The C-terminal glycine of ThiS, the residue on which this family of sulfur carrier proteins holds its sulfur, ends a glycine-rich tail that offers a binder little but backbone. The target here is ThiS from Moorella, and the binder is an antibody Fv. All structures and outcomes below are a structural model's predictions, plausible but untested by experiment.

Target sequence: MKVLLNGREEDVPTSVTIEQLLNSKKITPGAVIVVVNSEVVKRELWPDFVIKEQDQVEVIRIVGGG

Starting design: VH: QVQLQESGGGLVQPRGSLKLSCAASGFTFSDYNMNWVRQAPGKGLEWVARILNEDSDYATYYADSVRDRFTISRDDSQSMLYLQMNNLKTEDTGIYYCVRFDEPFGAAYWGQGTTLTVSS VL: DIQLTQSPSSLAVSAGEKVTMNCKSSQNLLEKRYGKNLLAWYRQKPGQSPKLLIYWASDRASGVPDRFTGSGSGTDFTLTISSVQAEDLAVYYCKQDLSLTTFGGGTKLEIK

In silico complex, binder last:
């Protein structure tokens, strides 16, 4: 399926979760904020948050405390 | 459980040098950005420095008051954070805390602090 | 450089009273990329390390009692304690993370 990841189209598995997407991109989860369709998704939700076709996903690296 | 333990504080003369250490346990240290925060006797909190994780190329940031005198570093293989302090001034006196800010996830972790005294 | 000004510098109240303290930022603290004000509140009890109370201006940290409420946006922020308890004797600091990190000067709360 197609999603927008940081403004670029990506092909990802259907039913992929945020946690699985971060792992597949080798993104370390400790210092990132994930925004899906302009809504922040908190870390405890990432294992169970299923990304949908054409979702806009932003992964933002934290420089400060957050 | 997350634990941070600072060490290496002591009494130093002005213009002297000292290196602080922080041992981290209970979490994957290499995943997180790390900070030093200090507190002068009877005064407020002052952020000192931050080092980012490997994914952010270990980028470093400093408060203006310590820029060019202090160097933050880390050893991910040993889960250690460091602060090399050079050209120390009396205003550098205080308690130095090792801190993992994790506020977007409802947490922050502070060590017990180590005391630096800069006095002639 | 973002400056945080806390007021009052100190106050004393009786147990059970409502307390309000303020933090004013020299710049807007809204992070537009995710719509959060990057303002936190910390409590430091005598002889202890600071403890996170509030992040993103109004979200309570884990295990923080609901008598602690953060509010405000942009440049003006408030910490409210709805019914002060004896254990709330502390200095309270606001902290911003929009540009580097800075703390306010603190508000000292005493219990009569």
């Amino acid at each position: 399926m197609k999603v927008l990841l940081n403004g670029r189209e990506e092909d990802v598995p259907t039913s992929v979760t945020i946690e699985q997407l971060l792992n597949s991109k080798k993104i370390t989860p400790g210092a990132v904020i994930v925004v899906v369709n302009s809504e922040v998704v908190k870390r405890e939700l990432w294992p169970d948050f299923v990304i949908k076709e054409q979702d806009q996903v932003e992964v933002i690296r934290i420089v400060g405390g957050g | 459980q997350v634990q941070l333990q600072e060490s290496g504080g002591g009494l130093v003369q002005p213009r002297g040098s000292l290196k602080l250490s922080c041992a981290a346990s209970g979490f994957t240290f290499s995943d997180y950005n790390m900070n030093w925060v200090r507190q002068a006797p009877g005064k407020g909190l002052e952020w000192v420095a931050r080092i980012l994780n490997e994914d952010s190329d270990y980028a470093t940031y400093y408060a203006d008051s310590v820029r060019d005198r202090f160097t933050i570093s880390r050893d991910d293989s040993q889960s250690m954070l460091y602060l090399q302090m050079n050209n120390l001034k009396t205003e550098d006196t205080g308690i130095y805390y090792c801190v993992r800010f994790d506020e977007p996830f409802g947490a922050a972790y502070w060590g017990q602090g180590t005391t630096l005294t800069v006095s002639s | 450089d973002i400056q945080l000004t806390q007021s009052p510098s100190s106050l004393a109240v009786s147990a059970g009273e409502k307390v309000t303290m303020n933090c004013k930022s020299s710049q807007n603290l809204l992070e537009k990329r995710y719509g959060k004000n990057l303002l936190a509140w910390y409590r430091q009890k005598p002889g202890q390390s600071p403890k996170l109370l509030i992040y993103w201006a109004s979200d309570r940290a884990s295990g923080v009692p609901d008598r602690f409420t953060g509010s405000g946006s942009g440049t003006d922020f408030t910490l409210t304690i709805s019914s002060v308890q004896a254990e709330d004797l502390a200095v309270y600091y606001c902290k911003q993370d929009l540009s580097l990190t800075t703390f306010g000067g603190g508000t000292k709360l005493e219990i009569k």

Numbering runs sequentially along each chain. Binder residues carry the prefix VH or VL, and unprefixed residues belong to the target. The starting Fv contacts the tail from I62 to G66, the loop from T28 to G30, strand residues I33, I60 and R61, and the stretch around V40, K42 and R43. Each mutant is built on, and compared with, the best design so far, called the incumbent.

The first mutant is VH D31Y, and its predicted effect is positive. The aspartate in CDR-H1 rests against T28 alone, whereas the tyrosine also reaches P29. Aromatic rings stack well on proline, so the added nonpolar contact probably explains the gain. This mutant becomes the incumbent.

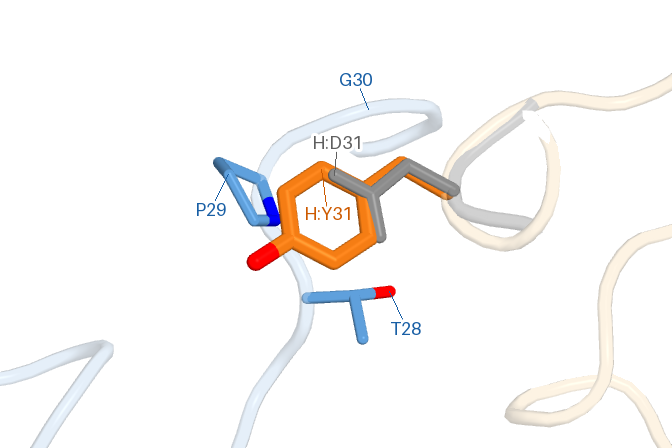
VH D31Y beside T28, P29 and G30, with the old side chain in gray, the new one in orange and target residues in blue. In every panel, a dashed line is a polar contact in that particular model; only those that persist from model to model count as bonds in the text.

For VH N53S+F105L, the predicted effect is negative. In CDR-H2, VH N53 hydrogen-bonds to T28, while the shorter serine only grazes A31. In CDR-H3, the leucine keeps the phenylalanine's contact with R43 but not with W46. VH R100 also ceases to lie near the like-charged R43. The contacts do not establish which change is responsible, and neither edit is kept.

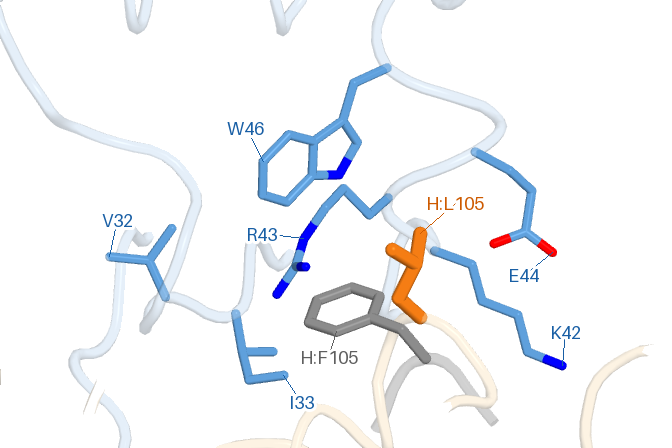
VH F105L with target residues including I33, R43 and W46.

VH P104H+F105V has a positive predicted effect. The histidine keeps the proline's contacts with I33 and G66, adds I62, and hydrogen-bonds to the G65 backbone through both its main chain and its side chain. The valine touches R43 but not W46. VH E103 gains a backbone bond to G65, and VH N33 bonds to the V63 backbone.

Proline lacks an amide hydrogen, so replacing it plausibly helps CDR-H3 pair with the tail, although the edits are not tested separately. The gain comes despite losing the bond from VH N53 to T28 and the salt bridge from VL D59 to K42. Both edits carry forward.

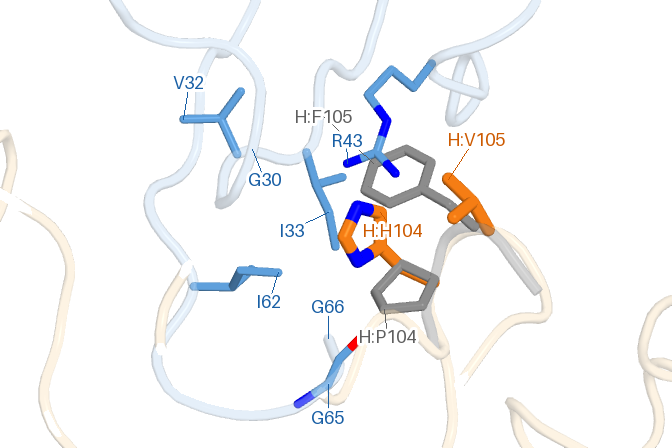
VH P104H+F105V near I33, R43, I62, G65 and G66.

With VH N53I+F101S and VL D97Q, the predicted effect is negative. The isoleucine settles against T28 and A31, and the serine against G65 and G66, where their predecessors make only glancing contacts. In CDR-L3, the glutamine still touches G64 but lacks the aspartate's hydrogen bond to the G65 backbone. VH R50 gains a bond to G65, but VH N33 loses its bond to V63 and VH E103 its bond to G65. The new packing apparently fails to repay this rearrangement, and the incumbent stays.

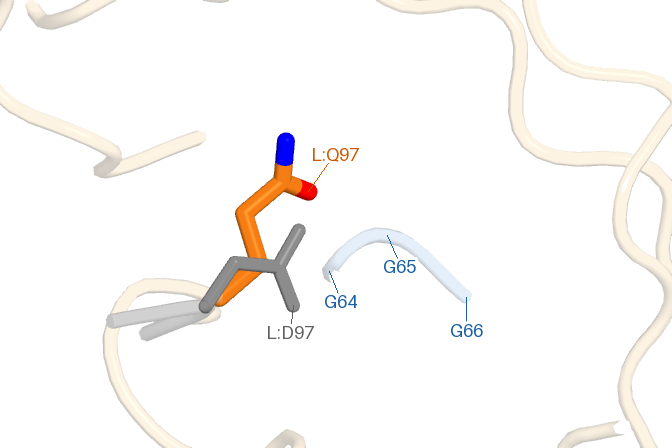
VL D97Q beside G64, G65 and G66.

The single edit VH N33H also has a negative predicted effect. The asparagine in CDR-H1 bonds to the backbone of both I62 and V63. Histidine keeps the I62 bond and lies against A31 and V63, while VL Y34 loses its bond to G66. A compact amide seems to fit this backbone better than a ring, and the asparagine is retained.

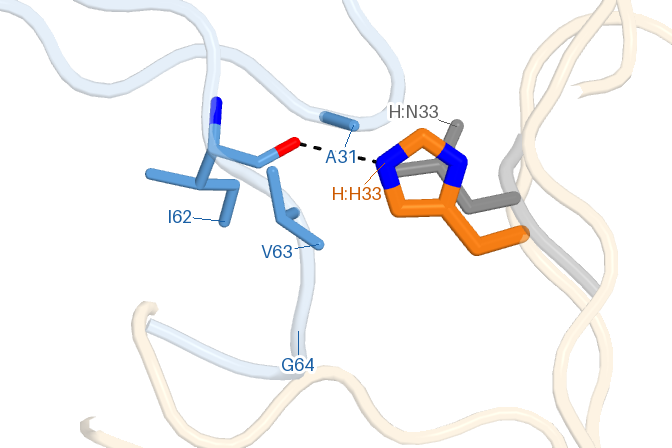
VH N33H with A31, I62, V63 and G64.

Combining VH Y31I with VL R33V+Y34L gives a strongly negative predicted effect. The isoleucine still covers T28 and P29 and adds G30, and the valine, like the arginine, touches I60. The clearest loss is in CDR-L1, where VL Y34 contacts I33, V40 and G66 and hydrogen-bonds to the G66 backbone. Leucine reaches only I33 and I60 and has no hydroxyl to offer. This may contribute, but no edit is isolated, and all are discarded.

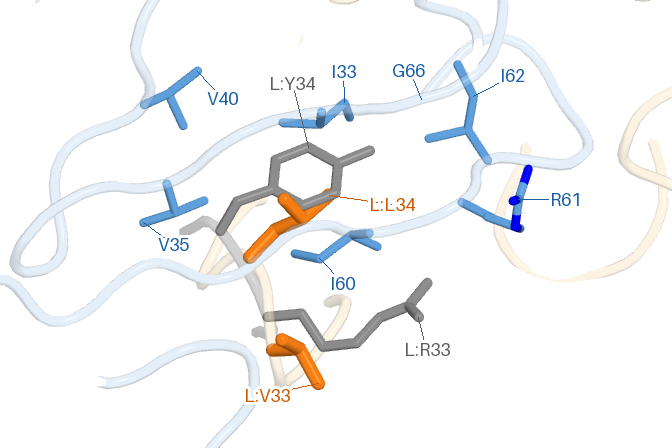
VL R33V+Y34L near I33, V40, I60 and G66.

The predicted effect of VH Y31M+D102Y is strongly negative as well. The model cannot place this mutant on the target with confidence, so its contacts are unknown. The edits remove the ring against P29 and the CDR-H3 carboxylate that forms a salt bridge with R43. Either loss could matter, and the incumbent is unchanged.

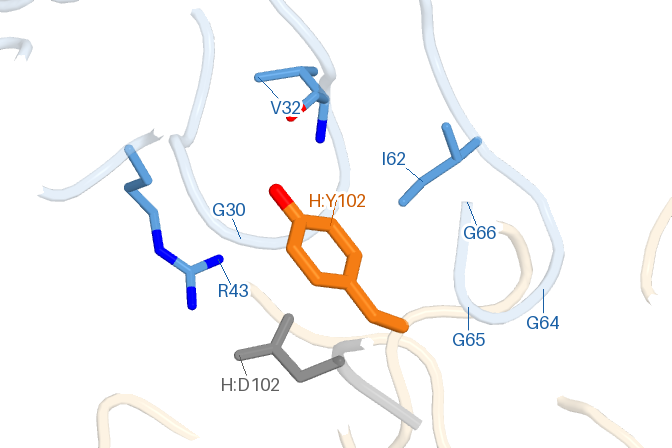
VH D102Y, laid onto the incumbent's pose, near R43 and the tail residues G64 to G66.

For VH S56D with VL L98I+S99D, the predicted effect is positive. The CDR-H2 serine scarcely reaches R61, whereas the aspartate lies against it and forms a salt bridge. VH N53 now hydrogen-bonds to R61 too, and VH D55 keeps its own salt bridge there. Neither VL position makes steady target contact before or after. Charge pairing with R61 is therefore the likeliest cause, though indirect help from the VL edits is possible. All three enter the incumbent.

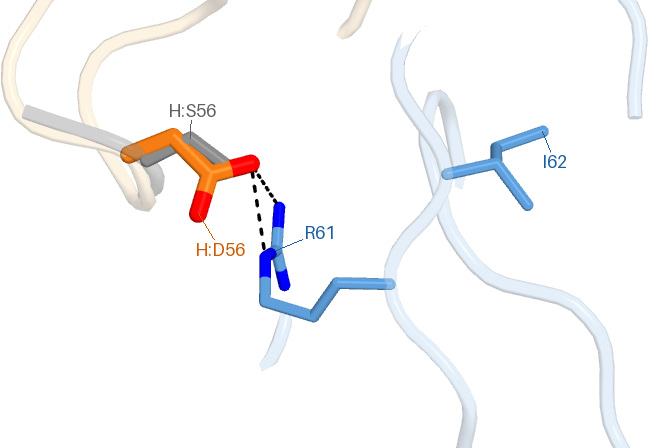
VH S56D beside R61 and I62.

VL D97L yields a negative predicted effect. The aspartate touches G64 and bonds to the G65 backbone, while the leucine merely brushes both. As with glutamine here, VH R50 picks up a bond to G65 and VH E103 loses its own. The short carboxylate appears to hold the tail in a way that neither replacement reproduces, and it remains.

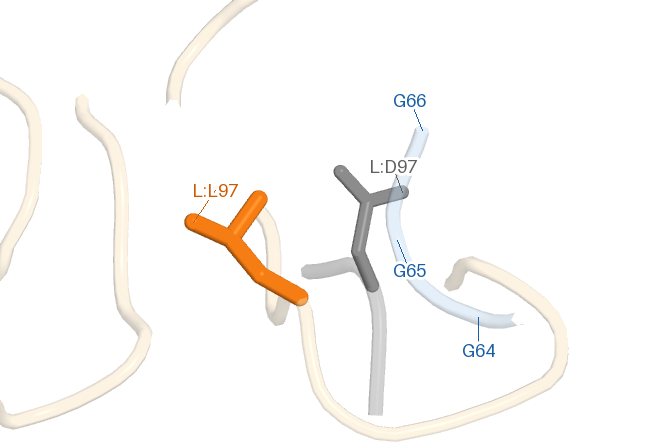
VL D97L alongside G64, G65 and G66.

VH Y32L+N33S+L52F produces a large negative predicted effect. The new leucine keeps the contact with G30, and the phenylalanine keeps the one with V63. The serine, however, has no steady contact in place of the asparagine's bonds to I62 and V63, and VH R50 lets go of V63. A looser hold on the base of the tail is a plausible cause, and the mutant is dropped.

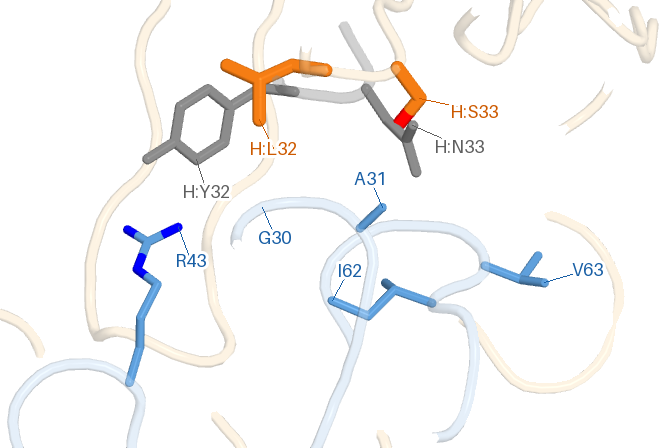
VH Y32L+N33S near G30, I62 and V63.

With VH N33S+N53I+E103W, the predicted effect is again strongly negative. The serine once more loses the bonds to I62 and V63, and VH R50 again releases V63. The isoleucine trades a hydrogen bond to R61 for packing on T28 and A31. The tryptophan contacts I62 and G66, but the glutamate's backbone pairing with G65 disappears. Added nonpolar contact does not seem to replace these polar anchors, so the incumbent stands.

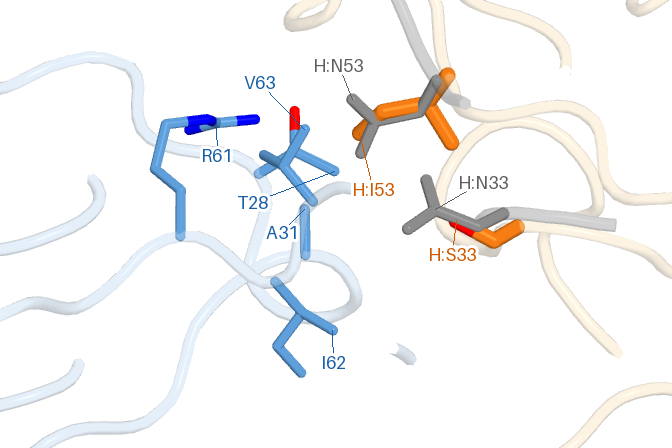
VH N33S+N53I with T28, A31, R61, I62 and V63.

For VH Y32T, the predicted effect is negative. The CDR-H1 tyrosine lies against G30, whereas threonine makes no lasting target contact. Glycine leaves its backbone exposed to a broad side chain, and threonine is probably too short to cover it. The tyrosine stays.

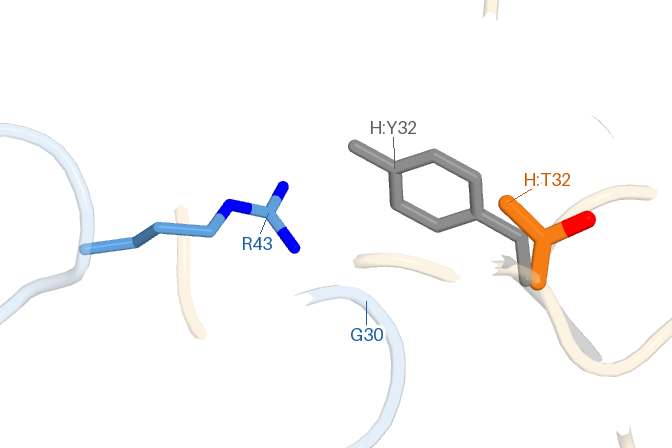
VH Y32T near G30 and R43.

VL R33M+Y55Q+D97P has a strongly negative predicted effect. No reliable placement on the target emerges. In the incumbent, VL R33 contacts I60, the framework residue VL Y55 hydrogen-bonds to K42, and VL D97 bonds to G65. Proline cannot supply that carboxylate and may distort CDR-L3, but the loss cannot be assigned to one edit. None is kept.

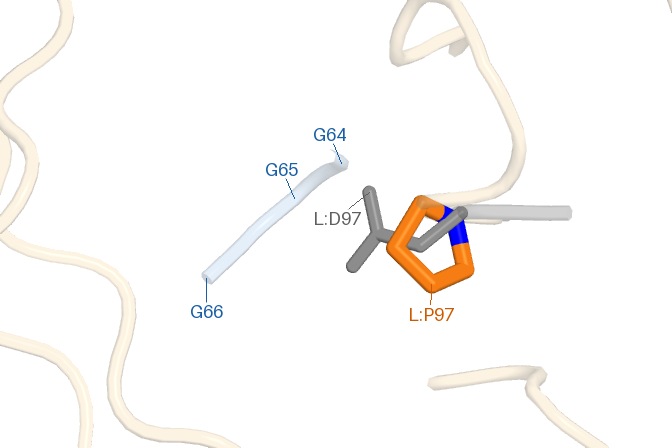
VL D97P with G64, G65 and G66.

The predicted effect of VH R50H+L52I+D56N is strongly negative. In CDR-H2, the arginine touches V63 and bonds to its backbone, while the histidine instead contacts G64 and G65 and bonds to the latter. The isoleucine preserves the leucine's contact with V63. The asparagine hydrogen-bonds to R61 but cannot form a salt bridge. VH N53 also loses R61, and VH E103 loses G65. Shifted tail contacts and reduced charge pairing may both contribute, and the incumbent is retained.

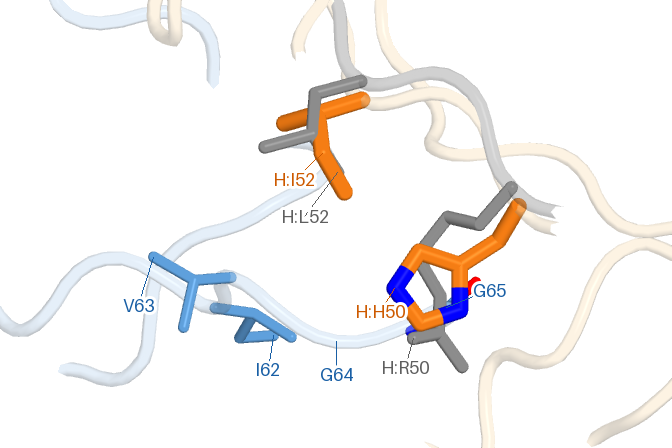
VH R50H+L52I beside I62, V63, G64 and G65.

VL R33Y gives a large negative predicted effect. The arginine lies against I60, which the tyrosine hardly reaches. VL Y34 loses V40, VH H104 its packing on G65, and VH N53 its bond to R61. The ring may unsettle the wider interface, although these changes only partly explain the size of the drop. The arginine is kept.

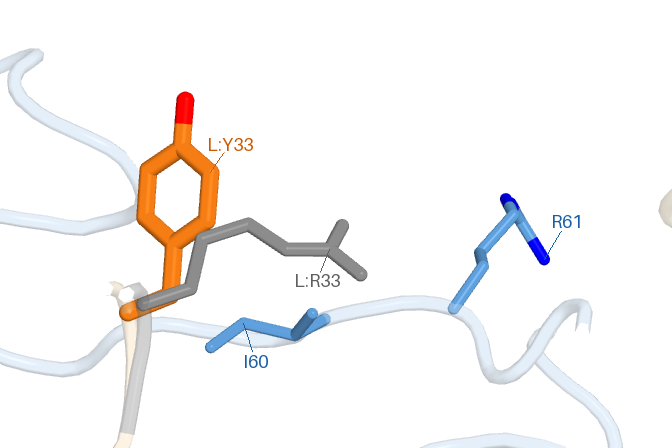
VL R33Y near I60 and R61.

The best design overall carries VH D31Y+S56D+P104H+F105V and VL L98I+S99D. Its predicted improvement over the start is large, and its interface is modelled with confidence.

Final design: VH: QVQLQESGGGLVQPRGSLKLSCAASGFTFSYYNMNWVRQAPGKGLEWVARILNEDDDYATYYADSVRDRFTISRDDSQSMLYLQMNNLKTEDTGIYYCVRFDEHVGAAYWGQGTTLTVSS VL: DIQLTQSPSSLAVSAGEKVTMNCKSSQNLLEKRYGKNLLAWYRQKPGQSPKLLIYWASDRASGVPDRFTGSGSGTDFTLTISSVQAEDLAVYYCKQDIDLTTFGGGTKLEIK

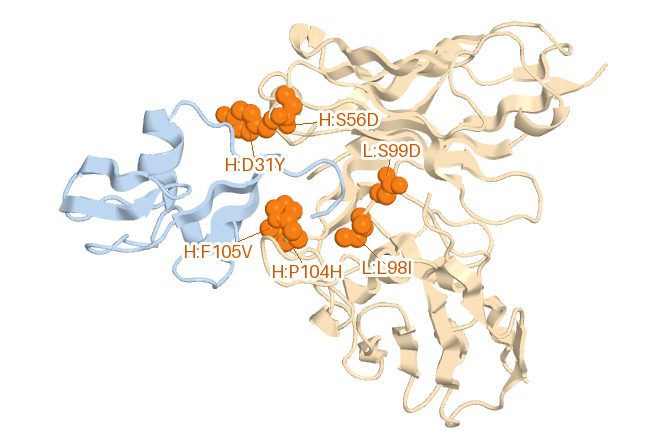
The final complex, with the target in pale blue, the binder in pale orange and side chains that differ from the start as orange spheres.

The predictions favor a binder that holds the ThiS tail through backbone hydrogen bonds: asparagine at VH 33 for I62 and V63, arginine at VH 50 for V63, aspartate at VL 97 for G65, and a CDR-H3 backbone free to pair with G65, with histidine at VH 104. Around the tail, they favor tyrosines at VH 31 and VH 32 over T28 to G30, carboxylates at VH 55 and VH 56 for R61 and at VH 102 for R43, arginine at VL 33 against I60, and VL Y34 and VL W56 around V40 and G66. Single edits support the choices at VH 31, 32 and 33 and VL 33 and 97, while the rest are inferred from combined edits or persistent contacts. The predictions disfavor trading tail hydrogen bonds for nonpolar bulk, removing the acids that face the target's arginines, shortening VH Y32, and placing tyrosine at VL 33.